Side-chain substitutions in a minibinder of methylated-DNA--[protein]-cysteine S-methyltransferase

The target is methylated-DNA--[protein]-cysteine S-methyltransferase from Gammaproteobacteria.

Target sequence: MATFAYILASPIGALGLNTSAKGVTQLSYLAGAQTTKPPRHGLAYEVKRQLQDYFEAKISAFELPLDVRGTPYQQQVWQLLQGIKYSEFQTYGEIAQTLGSGARAVGNACRRNPIPIIIPCHRVVRADAVGGYCGSMSGPAQQHKDWLLRHELGIQQSTPSMHQEQQQ

Starting binder sequence: MTEEAFEELVEVFAEQIRRRYERGGFTDEDLRRQLAKYRAVMKHLAEASGDEESLRLMREYFRKLLEAAEELRRRYQ

Predicted starting complex, target first:
């Protein structure tokens, strides 16, 4: 049962946000039309502000406390992801090599990222030269990655806003 | 993907390569690995567009990126 204290509008659809006293615990892509529940102060408000600035290309890095919850291995992967800079990339294999693990395990941890965008799993790619071509050319997760990659690389985006603006 | 979008990607990636050379310690092996990552990104975006022209353009513009990368490699030796 997924519930969110806050729901933010974004160019890629509604985002669900949870925080704790220690930091951001969860950020999730939400499907369909969503009524926003914006934060008005505190950490959650700062998250909203930095996400807005990120989507407007005004910042290239987040400065937010995170309360990341996962296995020790997952947390190691997610910590390494946080070191990948805006518009730069790592391969699953490179991260695996740093951790002394396998690329499949890194991929699984990336898919379980509790705070996408802020923990930049979209910056991890599978290099052609490594011999693996993996990936759906469709689906919501792929579309979010595509959008974030285009955004960070500064290429023109023709897709209109994904938030729902409907007659109410 | 449009030709303009691929032109923009080549410019961004070439600038990233240049910055890596300016920091120093960027080897030929580092460059090869970086170019493989750029190719993967360009291919991913071309495939997401879902047409054959985008893949053709991707290959054309990746060759242009290779040319730019070789120029930078020679400049910073």
């Amino acid at each position: 049962m997924a519930t969110f204290a806050y729901i933010l509008a974004s160019p890629i659809g509604a985002l669900g946000l949870n925080t704790s006293a220690k930091g951001v615990t969860q950020l999730s892509y939400l499907a369909g039309a969503q009524t926003t529940k914006p934060p008005r102060h505190g950490l959650a408000y700062e998250v909203k502000r930095q996400l807005q600035d990120y989507f407007e290309a005004k910042i290239s890095a987040f400065e937010l406390p995170l309360d990341v919850r996962g296995t020790p291995y997952q947390q190691q992967v997610w910590q390494l992801l946080q070191g990948i800079k805006y518009s730069e990339f790592q391969t699953y294999g490179e991260i695996a090599q740093t951790l002394g693990s396998g690329a499949r395990a890194v991929g699984n941890a990336c898919r379980r990222n509790p705070i996408p965008i802020i923990i930049p799993c979209h910056r991890v790619v599978r290099a052609d030269a490594v011999g693996g071509y993996c990936g759906s050319m469709s689906g919501p997760a792929q579309q979010h990655k595509d959008w974030l990659l285009r955004h960070e690389l500064g290429i023109q985006q023709s897709t209109p806003s994904m938030h729902q603006e409907q007659q109410q | 993907m449009t030709e303009e979008a691929f032109e923009e990607l080549v410019e961004v990636f070439a600038e990233q390569i240049r910055r890596r050379y300016e920091r120093g310690g960027f080897t030929d092996e580092d460059l090869r690995r970086q170019l493989a990552k750029y190719r993967a990104v360009m291919k991913h975006l071309a495939e997401a567009s879902g047409d054959e022209e985008s893949l053709r353009l991707m290959r054309e513009y990746f060759r242009k990126l290779l040319e730019a990368a070789e120029e930078l490699r020679r400049r910073y030796q």

However plausible, the structures and binding effects described here are computed predictions, not measurements.

1. Carrying Lys37 to Gln, the binder is predicted to bind less well than its parent, the starting sequence. Lys37, on helix 2, forms a salt bridge with target Glu94, hydrogen bonds to the Phe89 backbone and lies along Gln90 and Thr91. Glutamine offers only a hydrogen bond to Glu94, so the loss of charge and reach probably explains the result.

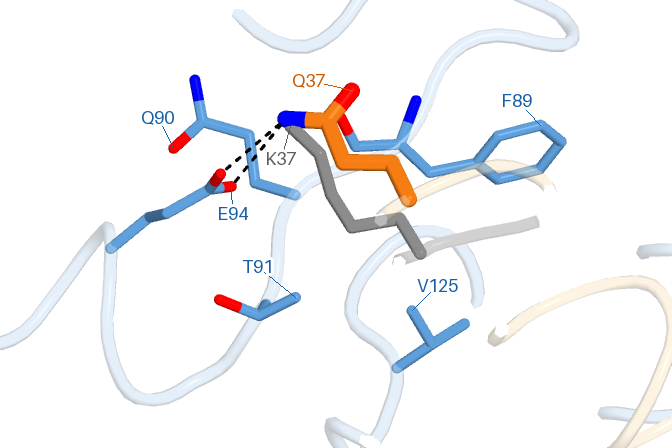
Lys37 to Gln, with the old side chain in gray, the new one in orange, and target Phe89, Gln90, Thr91, Glu94 and Val125 in blue. The close-ups each come from a single predicted structure, whose polar contacts are dashed; some don't hold up in repeat predictions, and the text doesn't count them.

2. When Tyr38 to Met is introduced into the parent sequence, modelled binding is essentially unchanged. Neither side chain at this helix 2 position touches the target consistently, and the substitution is not retained.

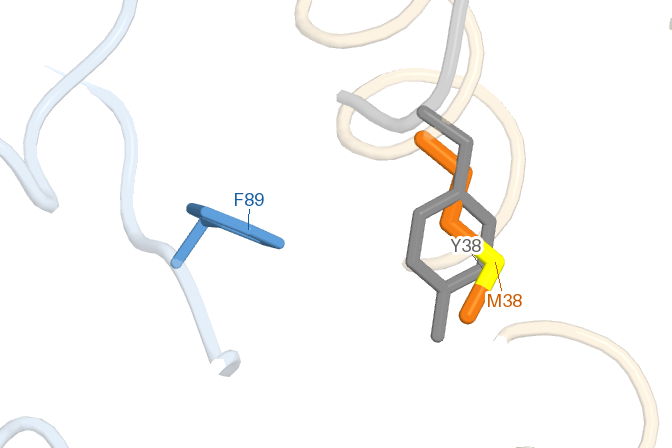
Tyr38 to Met, shown with target Phe89.

3. The Glu8 to Gln mutant is predicted to be far better able to bind the target, and it becomes the parent sequence. Glu8, on helix 1, hydrogen bonds to the backbone of target Gln156, whereas glutamine only grazes Leu153 and Gly154. Binder Met1 also leaves target Arg150. Removing a negative charge beside a largely nonpolar patch may help, but the contacts do not explain the gain.

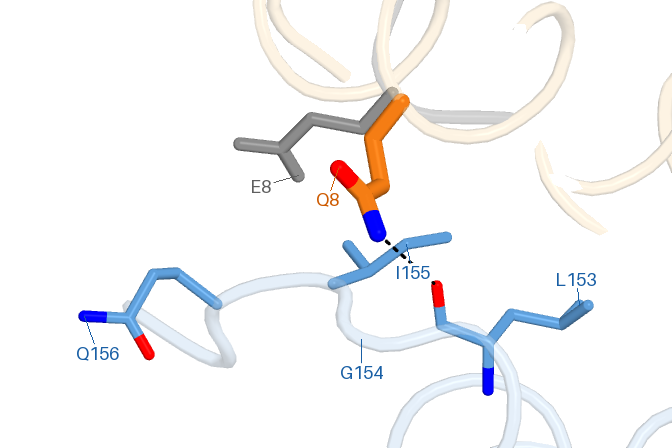
Glu8 to Gln, with target Leu153, Gly154, Ile155 and Gln156.

4. Together, Lys37 to Asn, Lys43 to Tyr and Ser49 to Gln within helix 2 strongly disfavor predicted binding. Like glutamine before it, Asn37 trades the salt bridge, backbone hydrogen bond and packing of lysine for a hydrogen bond to target Glu94. Positions 43 and 49 make only marginal contact before and after. Position 37 is therefore the likeliest cause, although its share cannot be separated.

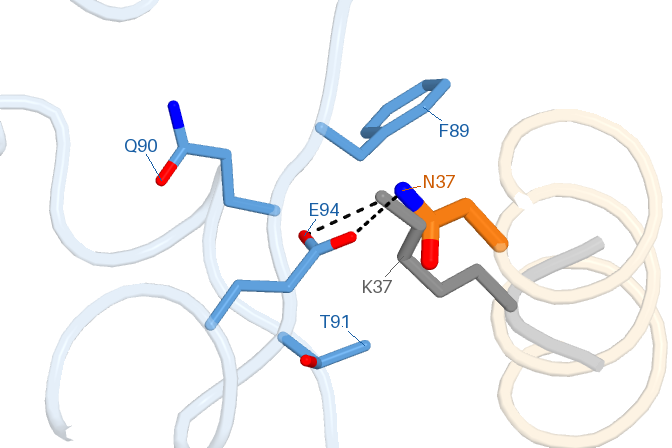
Lys37 to Asn, with target Phe89, Gln90, Thr91 and Glu94.

5. Swapping Gln8 to Tyr is expected to give a much weaker binder. The ring rests against target Gly154, which glutamine merely brushes, so lost contact does not account for the decline. Comparing glutamate, glutamine and tyrosine suggests that this position suits a neutral polar side chain of moderate size.

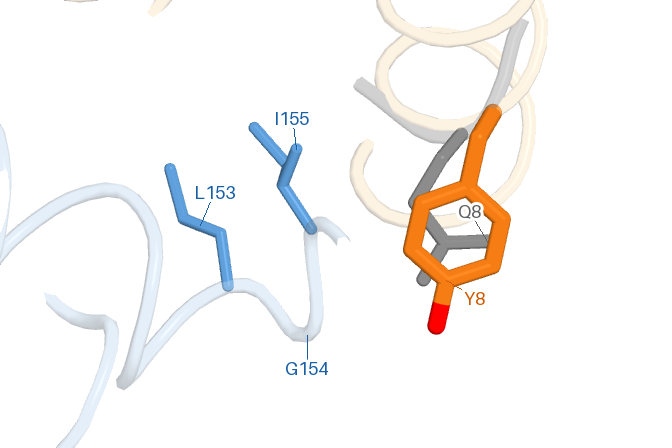
Gln8 to Tyr, with target Leu153, Gly154 and Ile155.

6. Carrying His44 to Phe, the binder is greatly improved in predicted binding, and this mutant becomes the parent sequence. His44, on helix 2, only skims target Asp146 and Leu149 in the preceding design. Phenylalanine settles against Gln142, Lys145, Asp146 and Leu149 on a target helix, and binder Ala40 gains contact with target Val125. The leucine and the aliphatic portions of its polar neighbors probably form a surface better matched to a nonpolar ring than to imidazole.

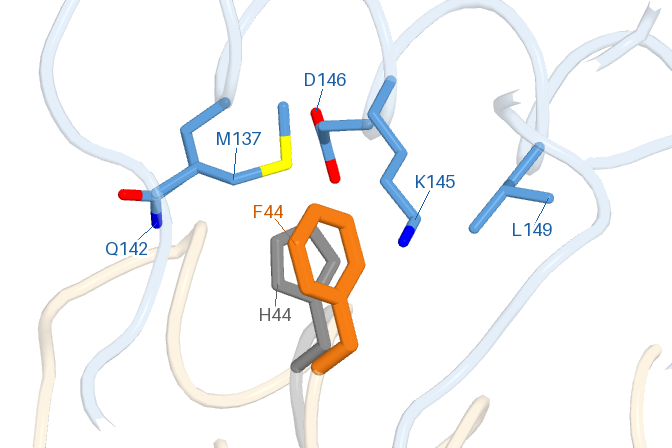
His44 to Phe, with target Met137, Gln142, Lys145, Asp146 and Leu149.

7. When Arg39 to Asn, Ala40 to His and Lys43 to Glu are introduced into helix 2, computed binding is weakened. Arg39 and Lys43 each form a salt bridge with target Asp128, and neither replacement holds a contact. His40 keeps the contact with target Val125 and adds a hydrogen bond to the Arg126 backbone. Exchanging positive for negative charge near Asp128 may outweigh this, though the bulk of histidine could also contribute.

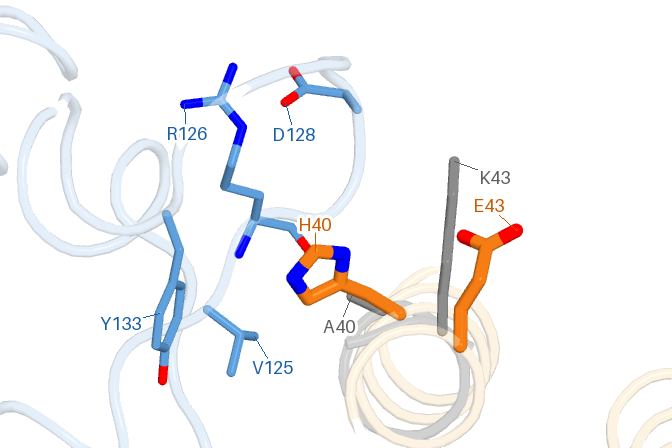
Ala40 to His and Lys43 to Glu, with target Val125, Arg126, Asp128 and Tyr133.

8. Phe13 to Val, within helix 1, strongly disfavors modelled binding. Phenylalanine spans target Phe89 and Leu153, whereas valine scarcely reaches Leu153, and the salt bridge from binder Arg20 to target Glu88 disappears. Binder Val12 and Tyr38 pick up contacts with the same hydrophobic patch, but apparently cannot replace the large ring.

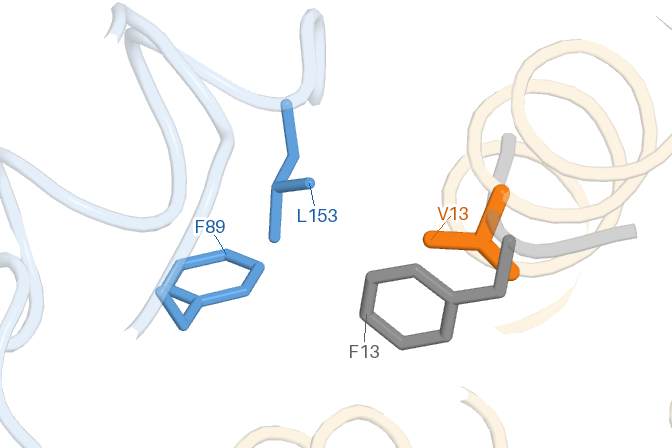
Phe13 to Val, with target Phe89 and Leu153.

9. Swapping Ala40 to Lys, Glu47 to Pro and Ala48 to Ser is predicted to leave a much weaker binder. Position 40 shifts from target Val125 to Thr91 and Ala127, position 47 loses its hydrogen bond to Tyr133, and position 48 no longer meets Asp146. Proline, which lacks a backbone amide hydrogen, may also distort helix 2. No single substitution can be assigned the loss.

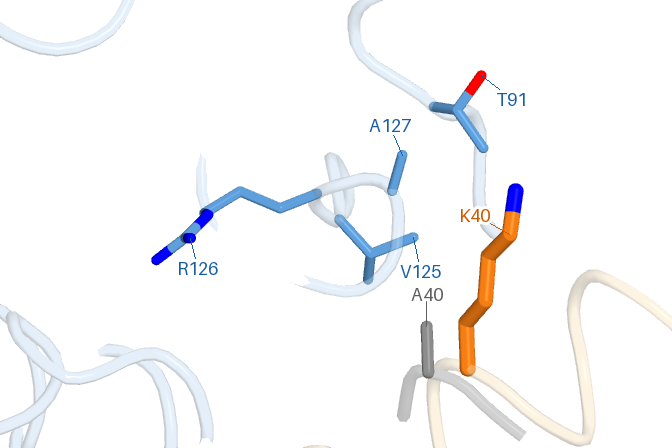
Ala40 to Lys, with target Thr91, Val125, Arg126 and Ala127.

10. Carrying Leu9 to Trp, Lys43 to Asn and Leu45 to Ser, the binder is severely impaired in predicted binding. Trp9 still contacts target Leu153 and Ile155, but binder Phe13 loses its hydrophobic contacts and Gln16 its bond to the target Ser87 backbone, as though the larger ring displaces helix 1. Asn43 gives up the salt bridge to target Asp128, while Ser45 replaces packing against Asp146 and Leu149 with hydrogen bonds to Asp146 and Arg150. Any of these changes may contribute.

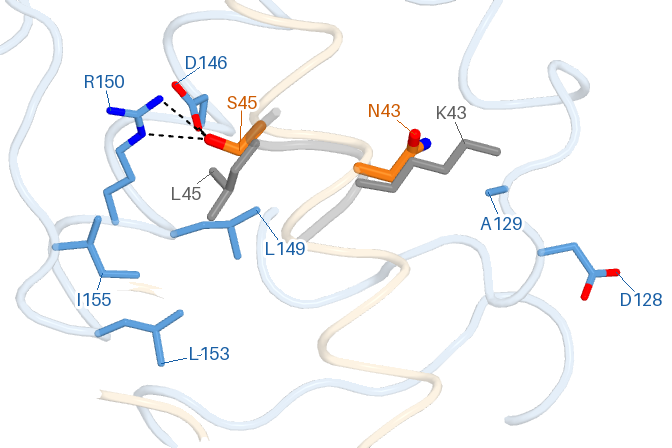
Leu45 to Ser and Lys43 to Asn, with target residues including Asp128, Asp146, Leu149 and Arg150.

11. When Lys43 to Arg is introduced into the parent sequence, predicted binding stays about the same. Lysine pairs with target Asp128 and lies against Tyr133, whereas arginine rests on Asp128 and Ala129 without a salt bridge. The exact pairing seems dispensable, at least while the positive charge remains. The parent sequence keeps lysine.

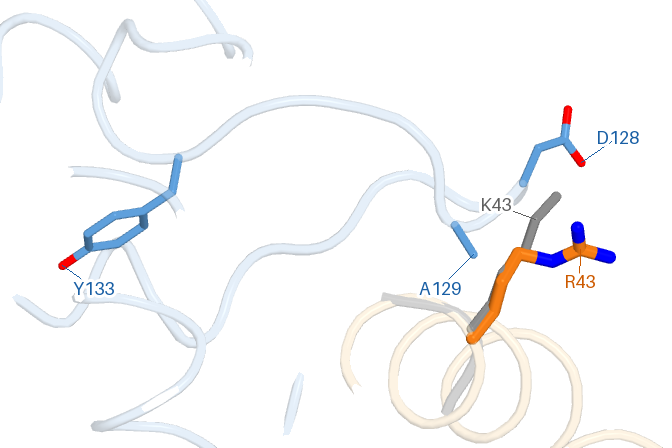
Lys43 to Arg, with target Asp128, Ala129 and Tyr133.

12. The Met1 to Asp mutant is expected to be less able to bind the target. Methionine, in the N-terminal loop, lies against target Arg150. Aspartate forms no salt bridge with that arginine and only brushes Gln156, while binder Ser49 loses its hydrogen bond to Arg150. A flexible nonpolar chain may thus serve better here than a complementary charge.

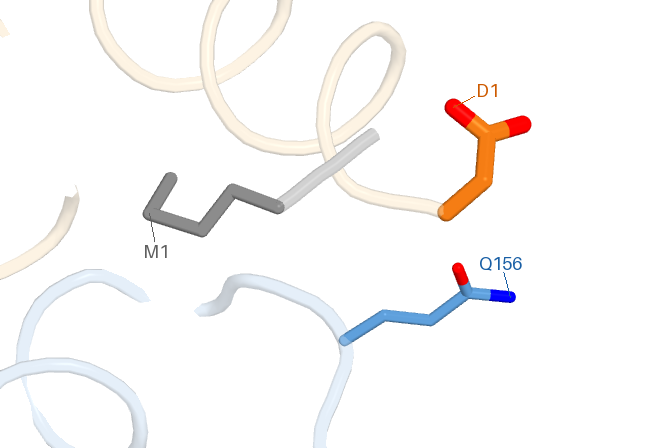
Met1 to Asp, with target Gln156 and the old binder superimposed on the new pose.

13. Arg39 to Lys, within helix 2, has a roughly neutral influence on computed binding and is not carried forward. Lys39 makes no lasting contact, and the salt bridges to target Asp128 from binder positions 39 and 43 both disappear. These pairings therefore seem to add little, so the decline in mutant 7 may owe more to overall charge or to His40.

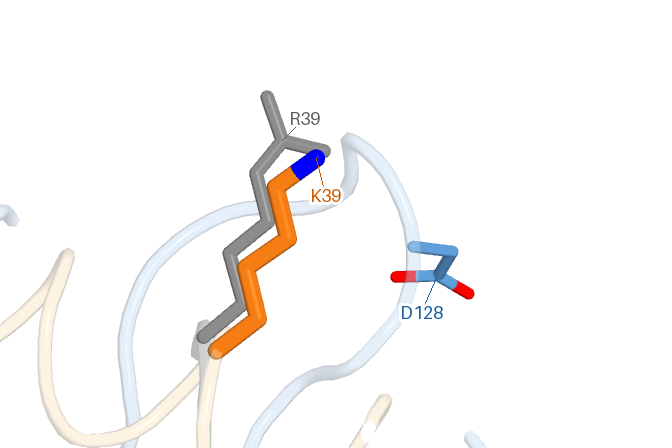
Arg39 to Lys, shown with target Asp128.

14. Swapping Phe44 to Asn is predicted to produce a far weaker binder. Asparagine hydrogen bonds to target Gln142 and Asp146 but gives up the broad packing of the ring, and binder Leu45 loses contact with target Leu149. Since histidine also fares poorly relative to phenylalanine, covering this surface appears to matter more than bonding to its polar groups.

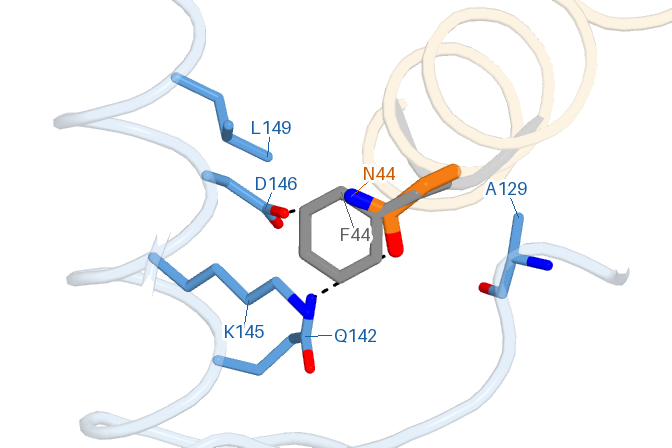
Phe44 to Asn, with target Ala129, Gln142, Lys145, Asp146 and Leu149.

15. Carrying Ala5 to Gly, Val41 to Ala and Phe44 to Leu, the binder is greatly impaired in modelled binding. Leu44 reaches only target Lys145, which suggests that hydrophobicity without a broad, flat ring is insufficient. Ala41 still meets target Phe89, and position 5 remains at the fringe of Ile155. However, glycine may destabilize helix 1 and alanine fills less space than valine, so position 44 need not be the sole cause.

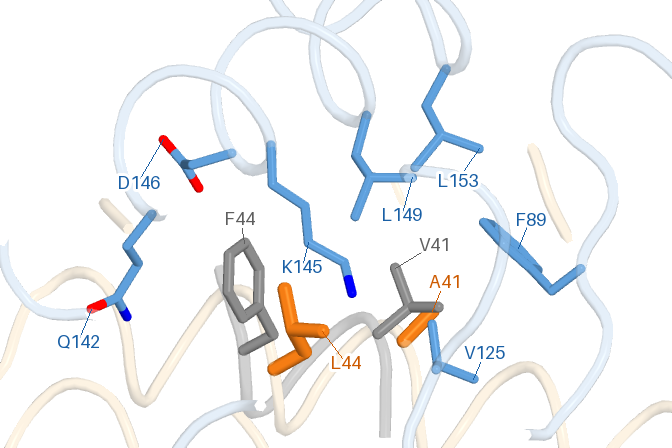
Phe44 to Leu and Val41 to Ala, with target residues including Phe89, Gln142, Lys145, Asp146 and Leu149.

16. When Gln16 to Lys, Lys37 to Arg and Ala40 to Gly are introduced, predicted binding is improved, and the mutant becomes the parent sequence. Lys16, on helix 1, preserves the hydrogen bonds to target Ser87 and adds packing there. Arg37 retains the Glu94 salt bridge and Phe89 backbone bond that glutamine and asparagine lose. Gly40 makes little contact but may let helix 2 sit closer, as binder Tyr38, Val41 and Ala48 now reach target Phe89, Val125 and Gln142, respectively. The gain can be credited only to the combination.

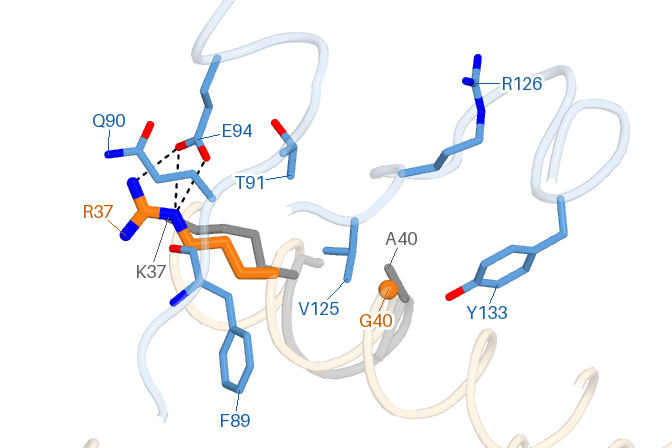
Lys37 to Arg and Ala40 to Gly, with target residues including Phe89, Gln90, Glu94, Val125 and Arg126.

17. The Glu47 to Ile mutant is predicted to bind about as well as the parent sequence. Glutamate, on helix 2, leans on target Tyr133, whereas isoleucine makes only glancing contact with Gln142. The contact with Tyr133 from this position appears to matter little, and the substitution is not adopted.

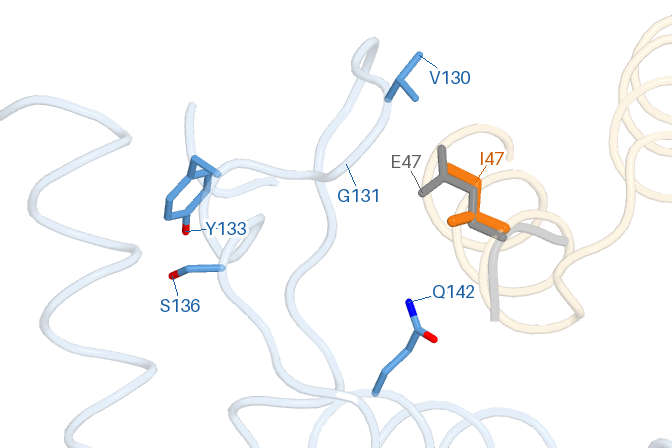
Glu47 to Ile, with target Val130, Gly131, Tyr133, Ser136 and Gln142.

The best design overall is mutant 16, which combines Glu8 to Gln, Gln16 to Lys, Lys37 to Arg, Ala40 to Gly and His44 to Phe. It is predicted to bind far better than the starting sequence, and its interface is modelled with confidence.

Final binder sequence: MTEEAFEQLVEVFAEKIRRRYERGGFTDEDLRRQLARYRGVMKFLAEASGDEESLRLMREYFRKLLEAAEELRRRYQ

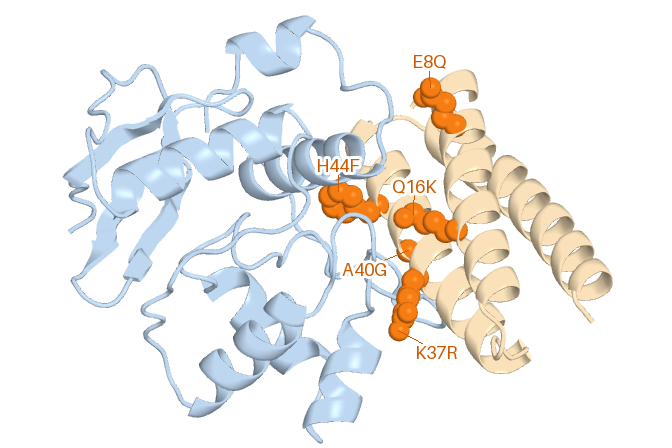
The final complex, with the target in pale blue, the binder in pale orange and the side chains that differ from the start as orange spheres.

Against this target, the predictions most clearly favor phenylalanine at binder position 44, covering the target helix from Gln142 to Leu149, and a long, positively charged side chain at position 37, reaching both target Glu94 and the Phe89 backbone. On helix 1 they favor a large hydrophobic residue at position 13, against target Leu153, and glutamine at position 8, although the contacts leave that preference unexplained. Methionine is preferred to aspartate at position 1.

Combined substitutions lend more tentative support to leucines at binder positions 9 and 45, valine at 41, a very small residue at 40, and lysine at 16 to engage target Ser87. Positions 38, 39, 43 and 47 tolerate the single substitutions tried. The predictions argue against neutral amides at 37, polar or smaller residues at 44, a small side chain at 13, and glutamate or tyrosine at 8, and less certainly against proline in helix 2 or negative charge facing target Asp128.